Minibinder substitutions against an Mth938-like domain-containing protein

The binder covers a patch of the Legionellales Mth938-like domain-containing protein where a helix lies beside strands. Nonpolar side chains fill much of this surface, with acidic and basic groups among and around them.

Target sequence: MELHRDTNPCSFHITSYEPGLIHINKTPIPHSLLIHPSRIYSSWRPQSWQELTIRDIEPCLSYKPDLVLIGTGELHQQVPSKLLAPLYANNIGVEVMRSSAACKTFALLSSDQRNVLAAVLIR

Starting sequence of the 69-residue minibinder: DNFEFDIEDFEDFFDFFNRFLKRPDKSLRYLRLVLRILEKLLKKVKDKKYRKMIKKFIKKFKKLLKKKQ

The binder begins with a loop that lays F3 against target I14, T15, S16 and the target helix. Binder helix 1 forms salt bridges to target R98 and K104, while helix 2 reaches from target D66 and L67 to target L108 and D112. Below, target residues are marked as such, and all others belong to the binder.

All structures and outcomes here come from computation, not experiment. Each candidate is built on and compared with the current lead, initially the starting design.

1. Predicted affinity with F13E is severely compromised. In helix 1, F13 only grazes target A101, K104, T105 and L108, yet with glutamate the binder has no reliable placement on the target. A likely reason is the cost of burying a charge in largely nonpolar surroundings.

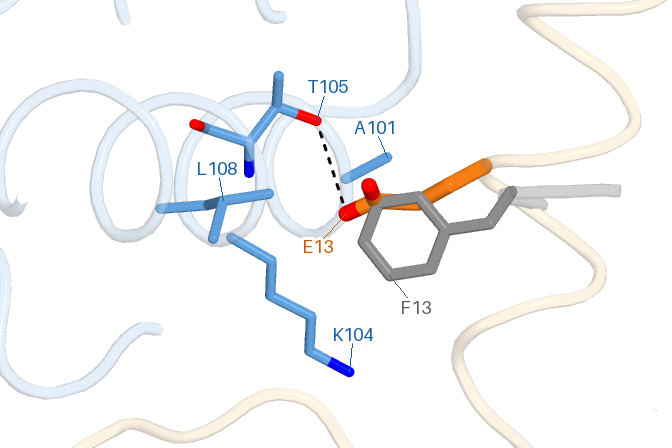
F13E near target A101, K104, T105 and L108, with the old side chain gray, the new one orange and target residues blue. In every panel, a dashed line is a polar contact in that particular model; only those that persist from model to model count as bonds in the text.

2. I7P is a probable improvement in modelled binding. Neither residue holds a target contact from this helix 1 position, and Y30 loses its hydrogen bond to the backbone of target V94, so the contacts do not explain the gain. Proline may help define the start of the helix. I7P is carried forward.

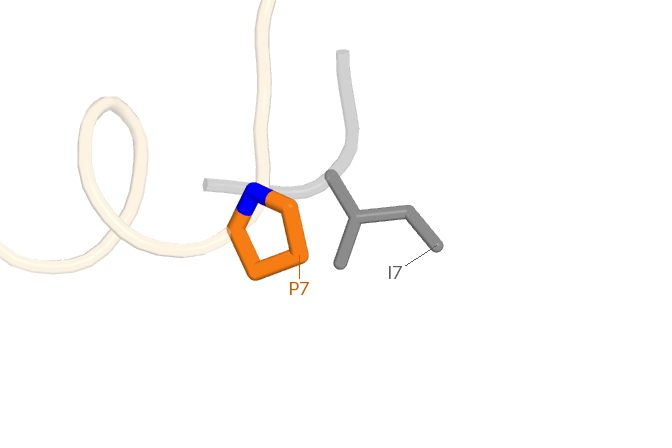
I7P, with no target residue close enough to draw.

3. For I37F, the computed verdict is stabilizing for binding. Isoleucine in helix 2 rests on target T105 and L109; phenylalanine keeps these and reaches target L108. Elsewhere, E8 meets target R98 and L33 leaves target R114. The larger ring probably covers the nonpolar face of the target helix more fully. I37F joins I7P in the current lead.

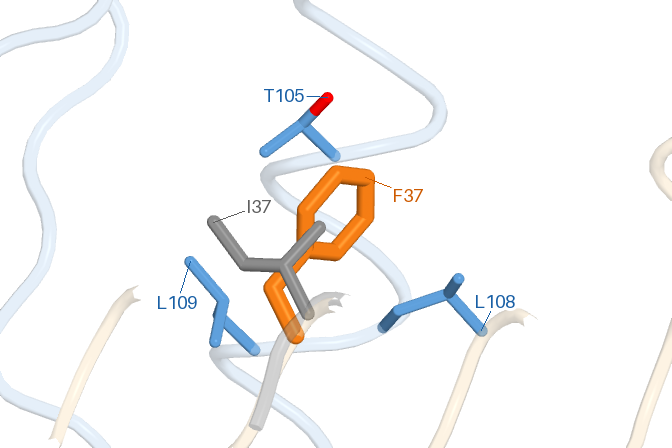
I37F with target T105, L108 and L109.

4. Expected affinity after N2D, D9E and L33F is reduced. Loop position 2 loses a light touch on target T15. In helix 1, E9 keeps the bonds to target S100 and K104 but drops the salt bridge to target R98. In helix 2, F33 retains target L67 and L109 and adds target D66, R114 and N115. Meanwhile F3 lifts off target I14, T15 and S16. No single substitution can be blamed, and none is kept.

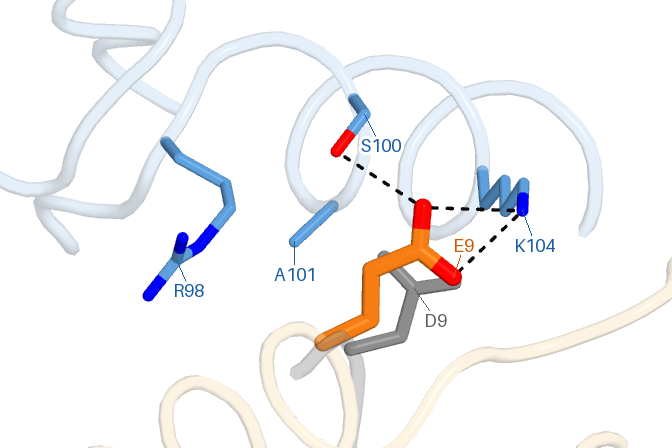
D9E with target R98, S100, A101 and K104.

5. Predicted affinity with F16M is essentially unaltered. From helix 1, both side chains lie against target E95 and M97, although D12 stops packing against target R98. A flexible nonpolar chain seems an adequate substitute for the ring. The current lead keeps F16.

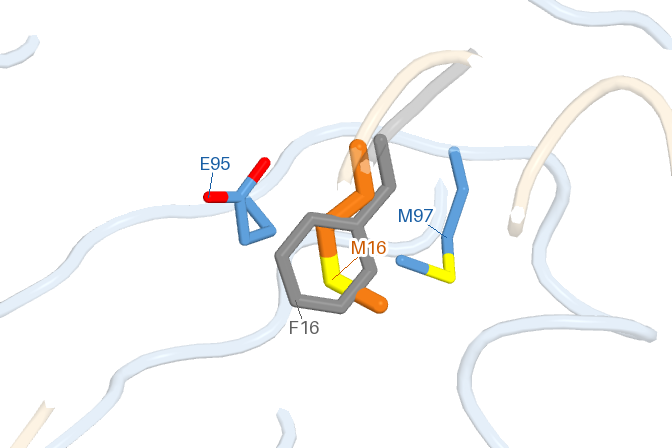
F16M with target E95 and M97.

6. F16Y is a probable impairment of modelled binding, and a large one. Tyrosine still meets target E95 and M97, but D6 loses its salt bridge to target R98, D12 leaves target M97, and L33 shifts from target L67 toward target D66 and R114. Since methionine is tolerated, the added hydroxyl may be hard to accommodate without moving the binder.

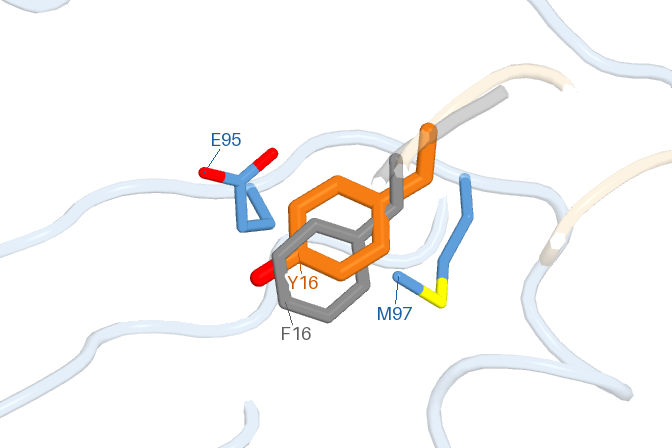
F16Y with target E95 and M97.

7. For E4R, the computed verdict is roughly neutral for binding. This loop residue hydrogen bonds to target K104 through its backbone, which plausibly explains why charge reversal is tolerated. Target R98 loses its salt bridges with D6, E8 and D9 but pairs with E11. The current lead stands.

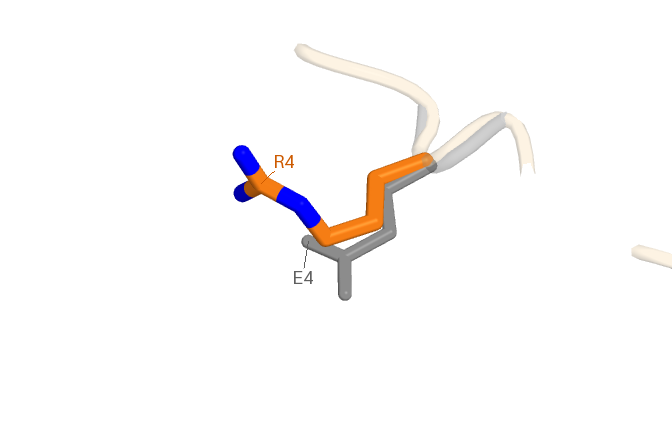
E4R, with no target residue near enough to show.

8. Expected affinity after L33Y is greatly reduced. Leucine sits against target L67 and L109. Tyrosine leaves both for target D66, R114 and N115, hydrogen bonding to the aspartate and to the asparagine's backbone. These polar contacts apparently cannot repay the loss of nonpolar packing.

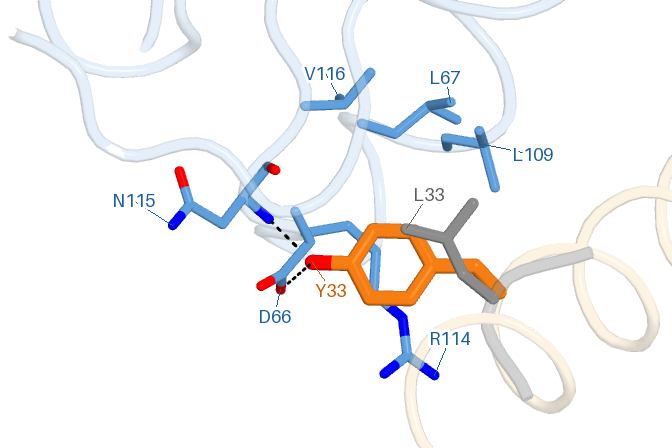
L33Y with target D66, L67, L109, R114 and N115.

9. Predicted affinity with E8W is about the same. Tryptophan in helix 1 keeps the packing against target R98 but cannot form a salt bridge. D6 and D9 also lose their bridges to that arginine as E11 gains one, suggesting that its acidic partners are interchangeable. E8 stays.

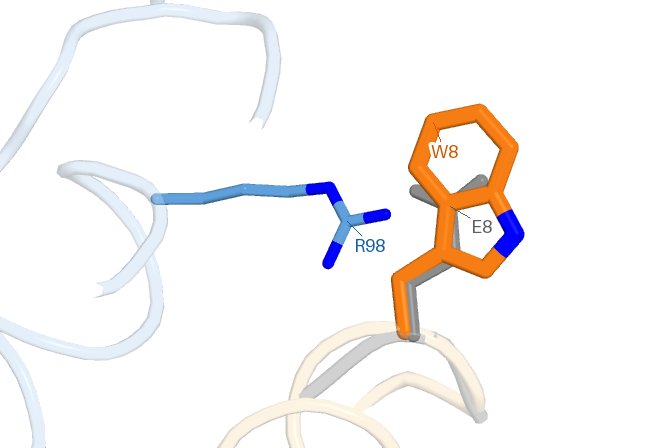
E8W with target R98.

10. D1S is a probable wash for modelled binding. Neither residue at the N-terminus holds a target contact. The salt bridges from D6 and D9 to target R98 disappear, again at little apparent cost, and the substitution is not kept.

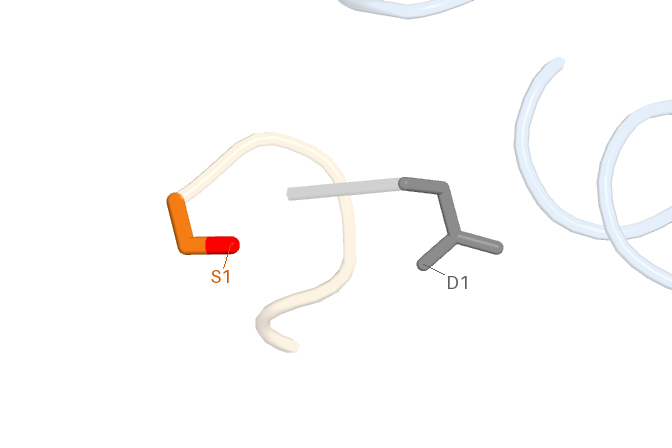
D1S, with the old binder overlaid on the new pose and no target residue close enough to draw.

11. For D1N, the computed verdict is about neutral for binding. Asparagine likewise has no lasting target partner, and contacts elsewhere are unchanged. The charge of this side chain appears dispensable, though the current lead retains D1.

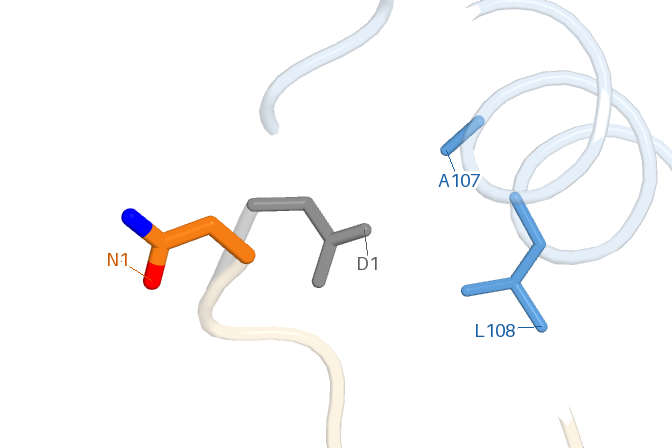
D1N with target A107 and L108.

12. Expected affinity after E4D, D9T and F13Q is sharply reduced. In the current lead, the E4 backbone bonds to target K104, D9 engages target R98, S100 and K104, and F13 rests on target A101. This candidate has no dependable bound arrangement. A polar residue at 13 recalls F13E, but removing the D9 carboxylate could also matter, and the effects cannot be separated.

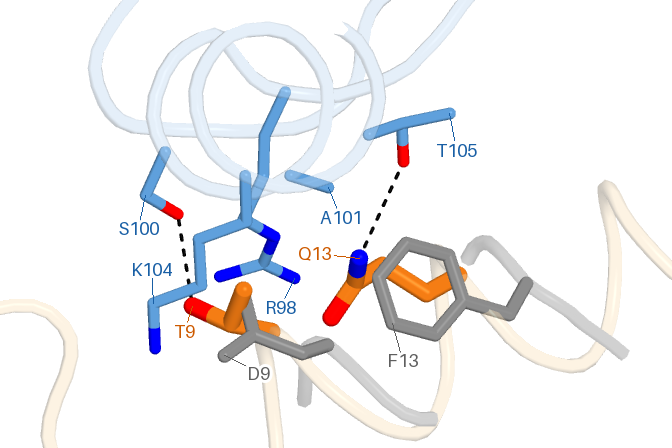
D9T and F13Q with target R98, S100, A101, K104 and T105.

13. Predicted affinity with F3A, F20M and L33M is compromised. Alanine holds none of the F3 contacts with target I14, T15, S16, K104 and A107. Position 20 in helix 1 still only brushes target E95, and M33 keeps target L67 and L109 while adding target R114. R29 stops packing against target D66. Losing the F3 ring is a plausible cause, though this candidate does not isolate it.

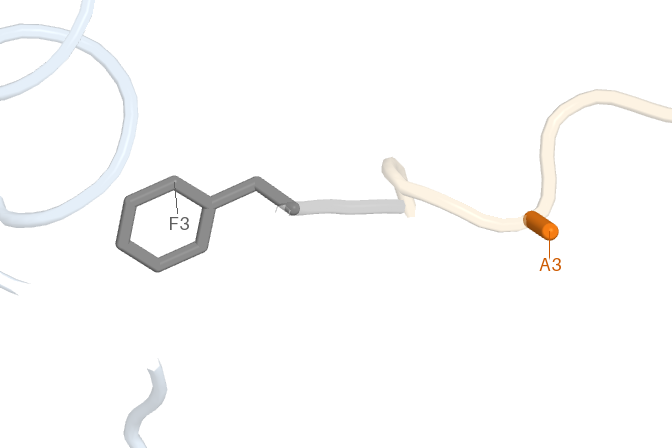
F3A, with the old binder overlaid on the new pose and no target residue close enough to draw.

14. F10V is a probable major impairment of modelled binding. Neither side chain has a steady target contact from helix 1. F5 gains target L108 and D12 loses target M97, which hardly explains so large an effect. The ring may instead support the binder's own fold.

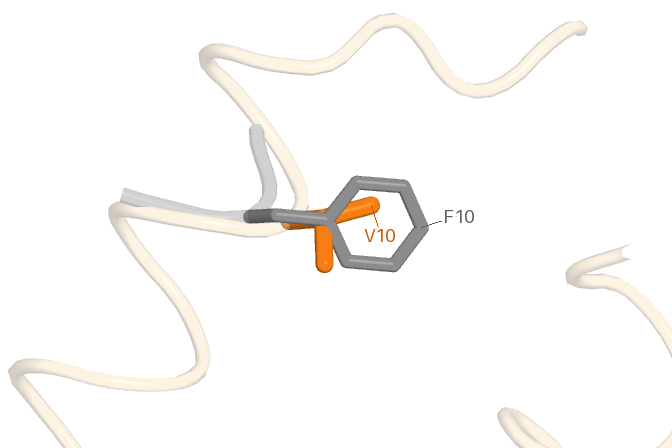
F10V, with no target residue near enough to show.

15. For F13I, F20Y and Y30K, the computed verdict is close to neutral for binding. I13 trades packing on target A101 for glancing contact with target M97, A101 and T105, and Y20 holds no contact. In helix 2, K30 gives up target L67, replaces a hydrogen bond to target E95 with a salt bridge, and bonds to the backbone of target V94. Isoleucine may suffice at 13 because it is nonpolar, although gains and losses could be cancelling. None is carried forward.

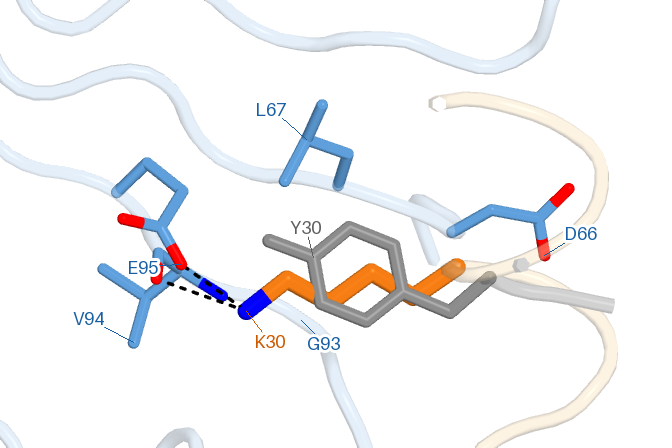
Y30K with target D66, L67, G93, V94 and E95.

16. Expected affinity after F3N is reduced. The ring spans target I14, T15, S16, K104 and A107, whereas asparagine finds no stable partner. A new hydrogen bond from R19 to the backbone of target V96 does not compensate. Like the F3A candidate, this suggests that the loop needs a large nonpolar anchor.

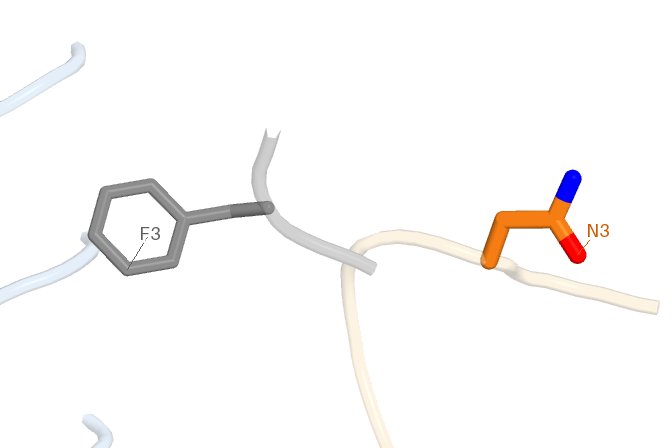
F3N, with the old binder overlaid on the new pose and no target residue close enough to draw.

17. Y30Q, R36L and K68M together are a probable improvement in modelled binding. Q30 keeps target G93, leaves target L67 and E95, and hydrogen bonds to the backbone of target N91. In helix 2, R36 pairs with target D112 but lies close to the like charge of target R114; leucine instead packs against target L109 and R114. L33 also reaches target R114, while position 68 in helix 3 stays off the interface. Relief of repulsion may contribute, but no substitution is isolated. All three enter the current lead.

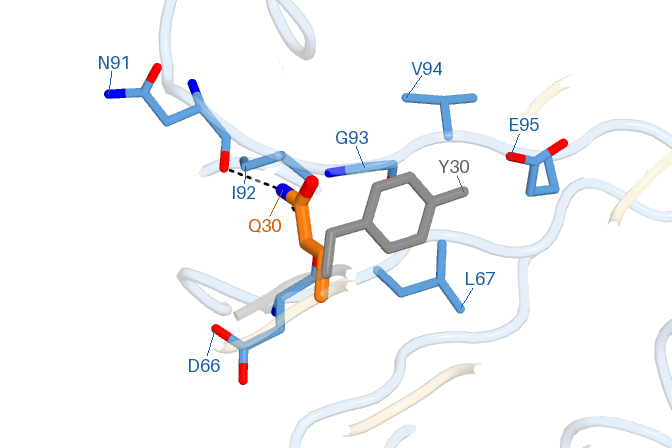
Y30Q with target L67, N91, G93, V94 and E95.

18. For D6T, R19K and R29K, the computed verdict is near neutral for binding. Loop position 6 still skims target K104. In helix 1, K19 loses the salt bridge to target E95 and the hydrogen bond to the backbone of target V96. In helix 2, K29 touches target D66 without the former salt bridge, and L33 moves from target L67 and L109 to target D66. The contacts do not explain why these losses cost so little. The current lead stands.

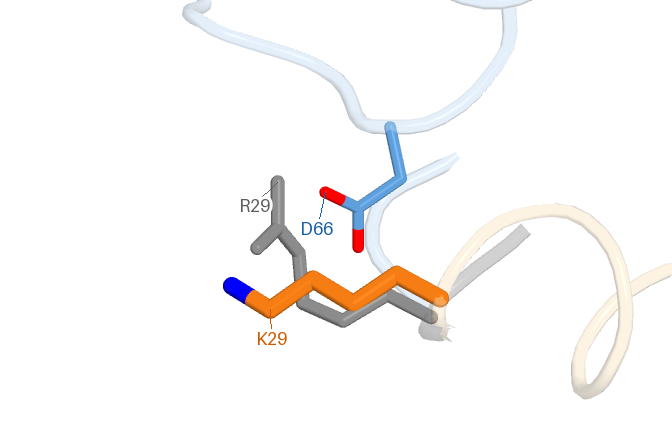
R29K with target D66.

19. Expected affinity after F16G, F37W and L41M is reduced. G16 loses target M97 and scarcely reaches target E95. W37 spreads onto target L67, E95 and M97 but leaves target L108, whose contact with position 41 in helix 2 also weakens. D9 loses its hydrogen bond to target S100. Glycine may loosen helix 1 and tryptophan may be too large, but their shares are unknown.

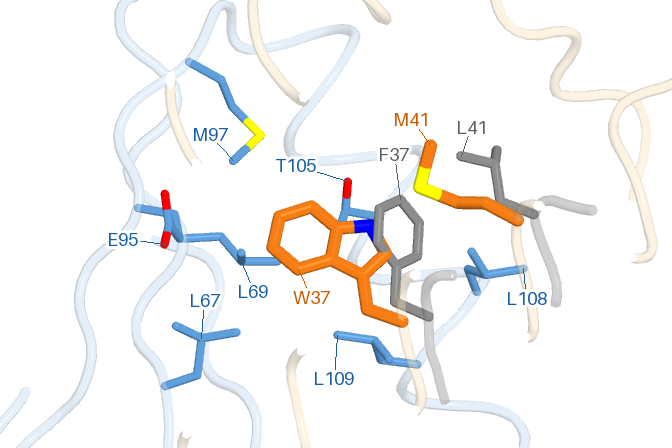
F37W and L41M with target L67, E95, M97, T105, L108 and L109.

The best design overall is candidate 17, which carries I7P, Y30Q, R36L, I37F and K68M. Its interface is modelled with confidence, and its predicted binding is far better than that of the starting design.

Final sequence: DNFEFDPEDFEDFFDFFNRFLKRPDKSLRQLRLVLLFLEKLLKKVKDKKYRKMIKKFIKKFKKLLKKMQ

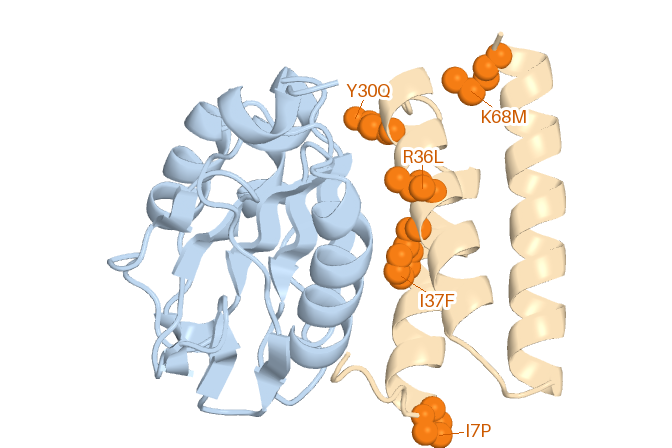
The final complex, with the target pale blue, the binder pale orange and side chains that differ from the start as orange spheres.

The predictions favor nonpolar coverage of the target helix and neighboring strands. Phenylalanine suits binder position 37, over target T105, L108 and L109, and position 3, against target K104 and A107. Leucine suits position 33, between target L67 and L109. Position 16 accepts phenylalanine or methionine over target E95 and M97, and position 13 appears to need a nonpolar residue near target A101. Proline at 7 and phenylalanine at 10 are favored despite lacking steady target contacts. Glutamine at 30 and leucine at 36 are supported only as a set with M68.

Around this core, the modelled interface pairs D9 with target K104, D12 with target R98 and K40 with target D112. Several other salt bridges come and go with little predicted effect, and positions 1, 4 and 8 tolerate the single substitutions tried. The predictions argue against tyrosine at 16 or 33, a charged or polar residue at 13, and a small side chain in place of the ring at 3 or 10.